# Mutating an antibody Fv against a bacterial 7,8-dihydroneopterin aldolase

The binder covers a largely helical surface of bacterial 7,8-dihydroneopterin aldolase, together with adjoining loops and a strand near the C-terminus. All structures and binding effects here are predictions from modelled interfaces, not measurements.

Target sequence: MSRDIVYIRDLQVETIIGIYDWERKIKQTVSIDIEMATDIAKAAKSDNIEDALNYKAVGKRIIKLVADSEYQLIETMVETIAQIVLKEFNVNWLRLRVSKPGALRGAKDVGIVIERQNAE

Starting Fv: VH: EVQLVQSGAEVKKPGSSVKVSCKASGGTSFSDGVSWVRQAPGQGLEWMGGYIKLIRTPNYAQKFQGRVTITADESTSTAYMELSSLRSEDTAVYYCARLEKATSSGSSYYVFFLDYWGQGTLVTVSS VL: DIQMTQSPSSLSASVGDRVTITCRASQSVRRDLNWYQQKPGKAPKLLIYDAKRLHSGVPSRFSGSGSGTDFTLTISSLQPEDFATYYCQQMFGFTGTFGQGTKLEIK

Here is the predicted structure of the unmutated complex.
Amino acid sequence: MSRDIVYIRDLQVETIIGIYDWERKIKQTVSIDIEMATDIAKAAKSDNIEDALNYKAVGKRIIKLVADSEYQLIETMVETIAQIVLKEFNVNWLRLRVSKPGALRGAKDVGIVIERQNAE
Amino acid sequence: EVQLVQSGAEVKKPGSSVKVSCKASGGTSFSDGVSWVRQAPGQGLEWMGGYIKLIRTPNYAQKFQGRVTITADESTSTAYMELSSLRSEDTAVYYCARLEKATSSGSSYYVFFLDYWGQGTLVTVSS
Amino acid sequence: DIQMTQSPSSLSASVGDRVTITCRASQSVRRDLNWYQQKPGKAPKLLIYDAKRLHSGVPSRFSGSGSGTDFTLTISSLQPEDFATYYCQQMFGFTGTFGQGTKLEIK
Repeated sequence: MSRDIVYIRDLQVETIIGIYDWERKIKQTVSIDIEMATDIAKAAKSDNIEDALNYKAVGKRIIKLVADSEYQLIETMVETIAQIVLKEFNVNWLRLRVSKPGALRGAKDVGIVIERQNAE
Repeated sequence: EVQLVQSGAEVKKPGSSVKVSCKASGGTSFSDGVSWVRQAPGQGLEWMGGYIKLIRTPNYAQKFQGRVTITADESTSTAYMELSSLRSEDTAVYYCARLEKATSSGSSYYVFFLDYWGQGTLVTVSS
Repeated sequence: DIQMTQSPSSLSASVGDRVTITCRASQSVRRDLNWYQQKPGKAPKLLIYDAKRLHSGVPSRFSGSGSGTDFTLTISSLQPEDFATYYCQQMFGFTGTFGQGTKLEIK
């Protein structure tokens, strides 16, 4: 099991999120952090971009999914992002955080962190 | 108990379009999505595409990209497949099948499968 | 698209025989591999999903194995109702590709 991680931090995307009537009518900015297990040693040995995780493509895919979505629950958004990354980018393990700034007075943000993996 | 009922057989001319419906009954819906699969006479199963509720978008086989449109109406529990620019080689039985998901054993990873199938709709394309 | 190749294309067997059908993917599909049974004039029926898990109501004589690129469907003791065509299907990456089928005939 590799402990090497490629990460994207504070990917900011405007989307419709929440269950309240006012939330259905406005876009809110969510912050997305994702850590993905990858084989750094192989890419470093070959110096070949084909051996490295295409994190730019991952980021673009997440932005498109979230920007085009109207999820009521952050839980649904988070799970969907995770499954897409695992299936479309052949990532074996990830940790994902999605948060909303200003959701609680006195807190910087409120969000959900999940960890997902393939079998084996 | 789960039943998927498809619209009736159709005869079409080359260059036209066909739209096949698939209605779920028996207290079920297309909760995770739907796939459309065709079978030409004497041939195997060919996946055309599906609508996957998790990602809220249809996916199509490359062969059908640009000719097929798959939609679903959750209020009526009905899925649709429209195939345009018909050719004689599109003569086939067209199946709808309910998409279901489960967590793969020992993981948090989803797998998908087609657990219930419609009776099939014969579409014949002839001049 | 991921290509799925079944082997053999057809086989003849007797009631009581053990039968093995294989399916090979052109790239890893992990465990996103399903097996279906189809009898003439009928819609397919799901047998196995997640490579190894029996669908509800499927007899225990059916089993699946494999991961990655190589998968096997086994029928431990053929029954008369098992003569049919069998298809594997991958659903990796939110697409679904079928193998060409294996016709199982009575000897």

Numbering is sequential along each chain. Binder residues carry VH or VL, and unprefixed residues belong to the target.

Initially, CDR-H2 lies against Y71, T80 and I84, while CDR-H3 spans Q83, K87 and R116 to A119. VL D32 forms a salt bridge with K87. Each trial is compared with the parent sequence, the best design so far, which is replaced only by a predicted improvement.

## Trial 1: VL R30N+R31W+F94V

VL R30N+R31W+F94V is predicted to weaken binding greatly. In CDR-L1, VL R30 hydrogen-bonds to N90, N92, N118 and the backbone of L86 and V91, while VL R31 grazes A119. VL F94, in CDR-L3, rests on I84, K87 and E88. The variant cannot be placed reliably, so there are no new contacts to explain the loss.

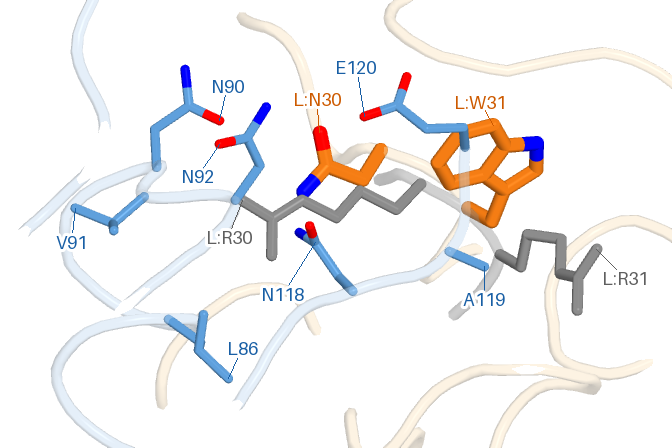
VL R30N+R31W near L86, N90, N118 and A119, with old side chains gray, new ones orange and target residues blue. Throughout, dashed lines are the polar contacts of just the one model drawn; the text follows the consensus of the predictions, so the two can differ.

## Trial 2: VH I55L+S108N+Y110W

Under VH I55L+S108N+Y110W, predicted affinity hardly moves, and the parent stays. Leucine keeps the CDR-H2 contact with I84. In CDR-H3, tryptophan reproduces tyrosine's packing on E79 and Q83 and its backbone hydrogen bonds to Q83 and K87. Asparagine holds Q83 and R116 but loses serine's bonds to Q117. Largely preserved contacts fit the even result.

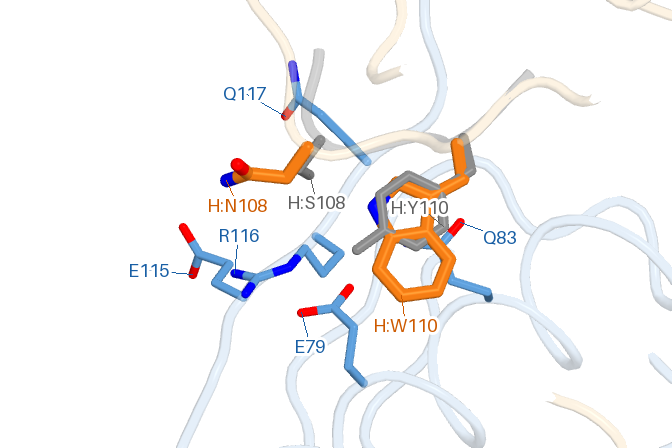
VH Y110W+S108N beside E79, Q83, R116 and Q117.

## Trial 3: VH S108W+Y110N + VL G93Q

For the binder carrying VH S108W+Y110N + VL G93Q, modelled association is strongly disfavored relative to the parent. No dependable pose emerges. Tryptophan may crowd the serine's site by R116, asparagine removes the ring lying on E79 and Q83, and glutamine adds bulk where CDR-L3 brushes K87. Any could contribute.

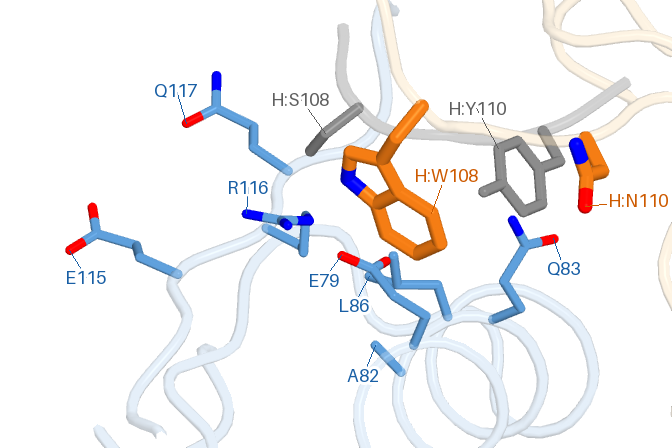
VH S108W+Y110N near E79, Q83, R116 and Q117.

## Trial 4: VH L54K+R56Y+Y110W

With VH L54K+R56Y+Y110W, the binder is predicted to bind more tightly, and this becomes the parent sequence. In CDR-H2, VH K54 trades leucine's contacts with T80 and Q83 for a backbone hydrogen bond to Y71. VH Y56 covers S69 as well as the Y71 that arginine touched, and VH W110 extends its packing to T80.

Broader aromatic coverage plausibly helps, although tryptophan brought no net gain in trial 2's combination. Elsewhere, VH S108 gains a hydrogen bond to R116, and VL F92 in CDR-L3 settles against K87.

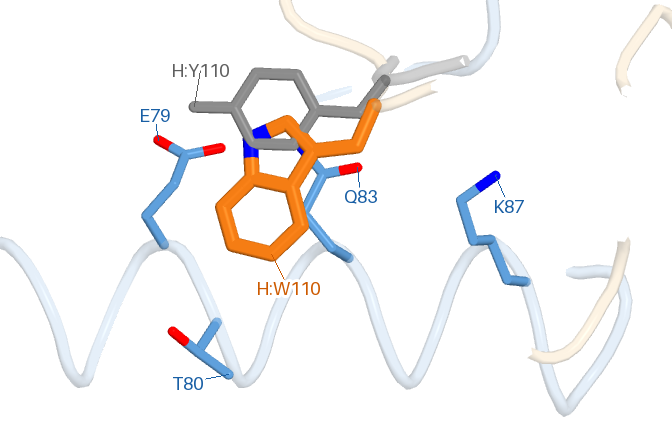
VH Y110W against E79, T80, Q83 and K87.

## Trial 5: VH S107T + VL R31L+F94Y

VH S107T + VL R31L+F94Y modifies both chains, and predicted affinity falls. VL Y94 hydrogen-bonds to E88 but gives up phenylalanine's packing on I84 and K87. VL L31 loses arginine's light touch on A119, and the CDR-H3 threonine, like serine, only skims the C-terminal segment. The new bond apparently cannot offset the losses, which include VH Y109's hydrogen bond to K87.

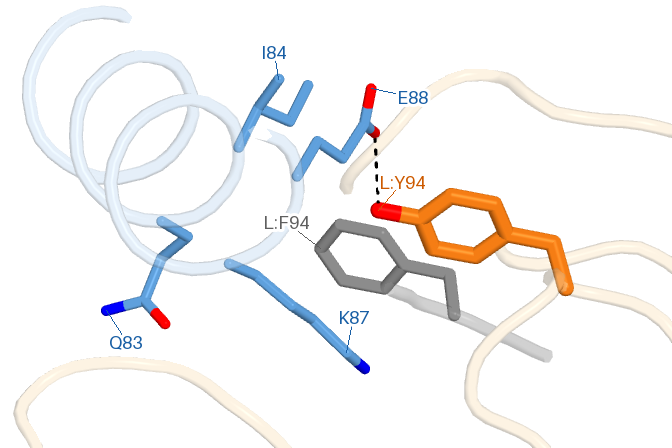
VL F94Y beside I84, K87 and E88.

## Trial 6: VH I55L+S108N + VL F92L

VH I55L+S108N + VL F92L is predicted to strengthen binding, and the parent sequence takes on all three mutations. The contacts say little about why. VH L55 still meets I84, VL L92 still meets K87, and VH N108 packs on R116 without serine's hydrogen bond to it. Both VH mutations appeared in the neutral trial 2, so the difference may lie in VL L92 or in the altered CDR-H2 background.

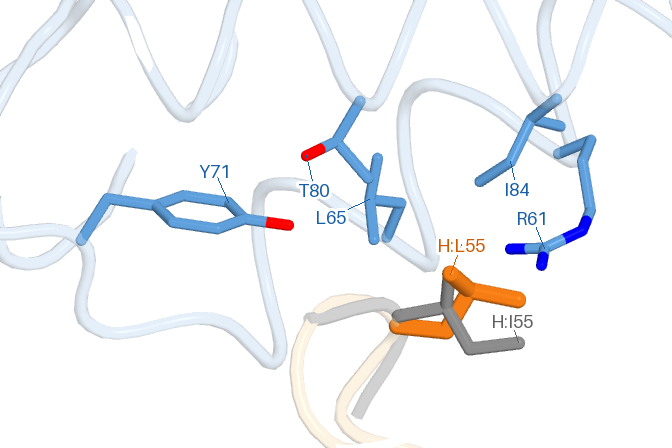
VH I55L among L65, Y71, T80 and I84.

## Trial 7: VH L55M+Y56S+N108Y

Under VH L55M+Y56S+N108Y, computed affinity moves downward. Methionine retains I84, and VH Y108 keeps the Q83 and R116 contacts. The clear change is at VH 56, where tyrosine covered S69, E70 and Y71, but serine touches D68 and hydrogen-bonds to the L65 backbone. A small polar group seems a poor substitute for a ring spread across this loop.

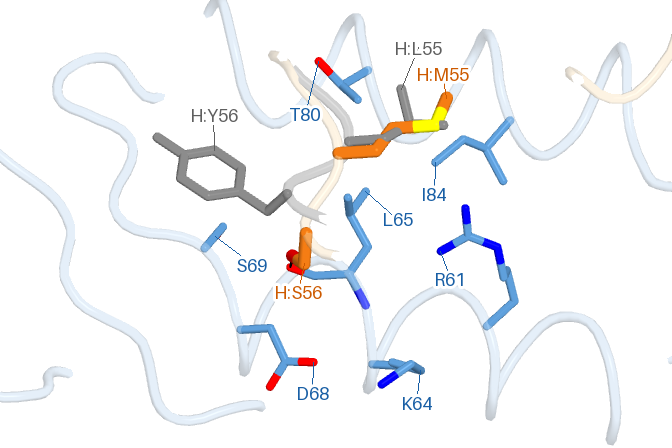
VH Y56S+L55M near L65, D68, S69 and I84.

## Trial 8: VH Y56K+T57Q+F112P

For VH Y56K+T57Q+F112P, predicted association is far less favorable than for the parent. Lysine finds no lasting contact in place of tyrosine's. Next door, glutamine hydrogen-bonds to R61 and the K64 backbone, which threonine only grazed, and the CDR-H3 proline sits closer against K87 than phenylalanine did. Uncovering S69 to Y71 may outweigh these gains, though proline could also strain its loop.

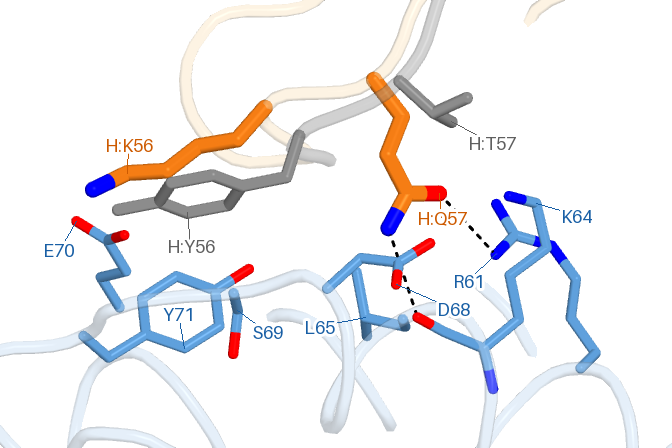
VH Y56K+T57Q near R61, K64 and the loop from S69 to Y71.

## Trial 9: VH Y56R+W110F + VL L92F

With VH Y56R+W110F + VL L92F, the modelled binder appears to bind much less tightly. It has no trustworthy pose, so the cause is uncertain. The mutations remove the ring from S69 to Y71, shrink the one on E79, T80 and Q83, and enlarge the side chain against K87.

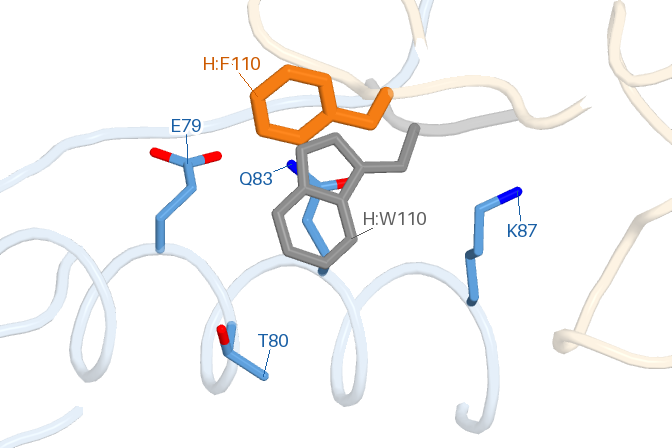
VH W110F beside E79, T80, Q83 and K87.

## Trial 10: VH N108D + VL D32Y+F94W

VH N108D + VL D32Y+F94W alters three loops, and expected affinity falls sharply. Aspartate adds bonds to the Q117 backbone, while VL W94 adds Q83 packing and an E88 hydrogen bond. However, VL Y32 only brushes K87 and N118, and the CDR-L1 salt bridge is gone. Depriving K87 of its countercharge is a likely cost, especially as its hydrogen bond with VH Y109 also disappears.

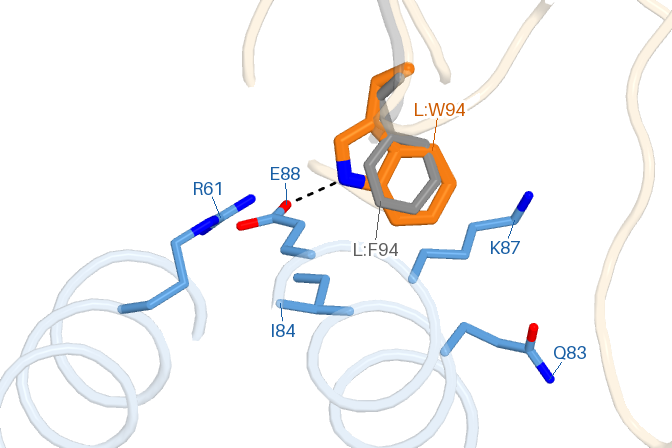
VL F94W against Q83, I84, K87 and E88.

## Trial 11: VH N108S+W110Y + VL L92F

VH N108S+W110Y + VL L92F is predicted to weaken binding substantially. All three restore starting residues. Serine regains a bond to the Q117 backbone and phenylalanine adds N90 to its K87 contact, while tyrosine loses tryptophan's reach to T80. These modest shifts hardly explain so large a drop, but the displaced residues appear to matter as a set.

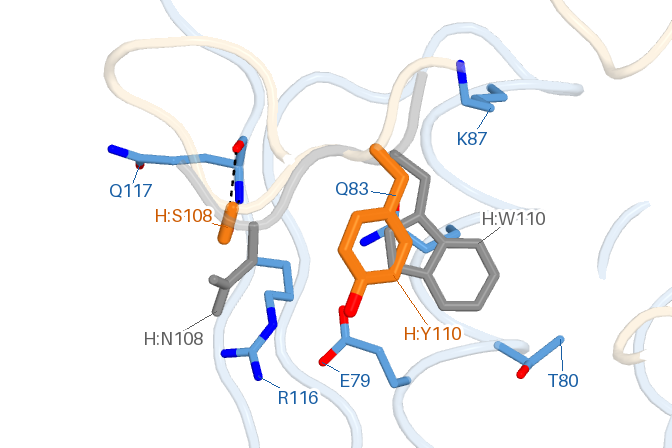
VH W110Y+N108S near T80, Q83, R116 and Q117.

## Trial 12: VH K101M + VL R30Q+F94N

Under VH K101M + VL R30Q+F94N, predicted affinity moves upward, giving a new parent sequence. VL Q30 keeps arginine's bond to the L86 backbone, drops those to V91 and N92, and bonds to N118. VL N94 abandons phenylalanine's packing and merely grazes R61 and E88. Neither residue at VH 101, in CDR-H3, holds the target.

VH Y56 gains a bond to the E70 backbone, but the contacts do not clearly explain the improvement. Shedding positive charge near K87 might help.

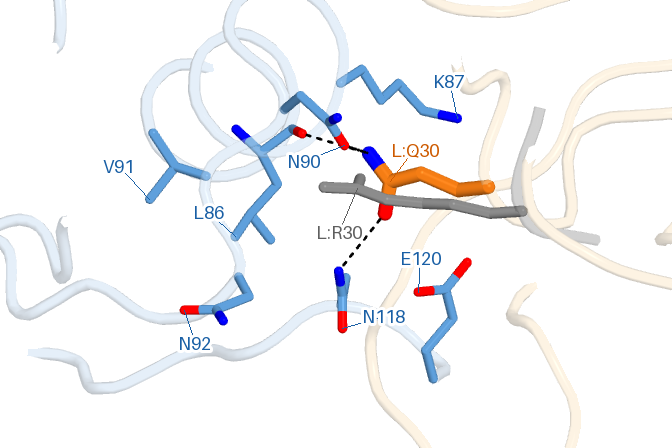
VL R30Q among L86, N90, N92 and N118.

## Trial 13: VH K54I + VL Q30R+D32W

For the binder carrying VH K54I + VL Q30R+D32W, computed association is heavily disfavored against the parent, and no reliable pose is found. Tryptophan cannot form the K87 salt bridge, echoing trial 10. The changes at VH 54, which bonded to Y71, and VL 30, which bonded to L86 and N118, may also contribute.

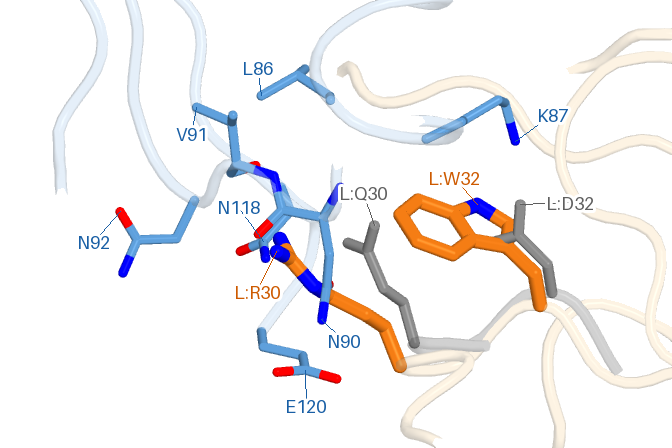
VL Q30R+D32W near L86, K87 and N118, with the variant laid onto the earlier design's pose.

## Trial 14: VH Y56N+N108D+Y109L

With VH Y56N+N108D+Y109L, the binder is predicted to bind far less tightly. Asparagine only skims D68 and S69, giving up tyrosine's hold on the loop. In CDR-H3, leucine keeps L86 and K87 but misses N118 and A119. Aspartate again bonds to the Q117 backbone, apparently too little compensation for removing both rings.

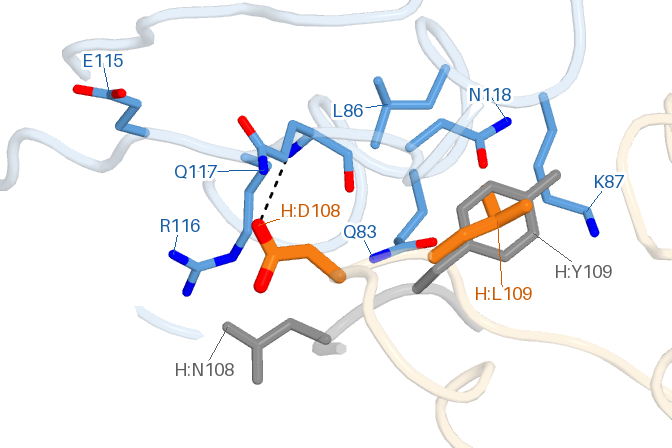
VH Y109L+N108D near L86, K87, R116, Q117 and N118.

## The resulting design

The best design comes from trial 12 and carries VH L54K+I55L+R56Y+K101M+S108N+Y110W + VL R30Q+F92L+F94N. Its interface is modelled with confidence, and its predicted binding is far better than that of the starting Fv.

Final Fv: VH: EVQLVQSGAEVKKPGSSVKVSCKASGGTSFSDGVSWVRQAPGQGLEWMGGYIKKLYTPNYAQKFQGRVTITADESTSTAYMELSSLRSEDTAVYYCARLEMATSSGSNYWVFFLDYWGQGTLVTVSS VL: DIQMTQSPSSLSASVGDRVTITCRASQSVQRDLNWYQQKPGKAPKLLIYDAKRLHSGVPSRFSGSGSGTDFTLTISSLQPEDFATYYCQQMLGNTGTFGQGTKLEIK

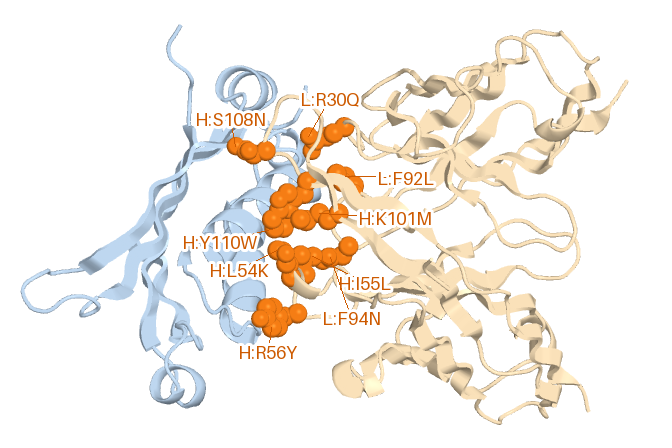
The final complex, with the target pale blue, the binder pale orange and side chains that differ from the start as orange spheres.

## What this target wants

Since mutations always came in groups, individual preferences are inferences. The predictions favor broad aromatic side chains at three sites: VH Y56 on S69 to Y71, VH W110 on E79, T80 and Q83, and VH Y109 between K87 and the C-terminal segment. Around K87 they favor a countercharge from VL D32, with hydrophobic packing from VL L92 and VH F112.

VH L55 supplies an aliphatic contact to I84, and neutral amides suit VH 108 by R116 and VL 30 by L86 and N118. Backbone hydrogen bonds from VH K54 to Y71, and from CDR-H3 to Q83 and K87, complete the core. A ring at VL 94 appears dispensable.

The predictions argue against replacing the VL D32 carboxylate with an aromatic, putting small polar or basic residues at VH 56, or shrinking the rings at VH 109 and VH 110. Extra hydrogen bonds to E88, R61 or Q117 do not rescue variants that give up those core contacts.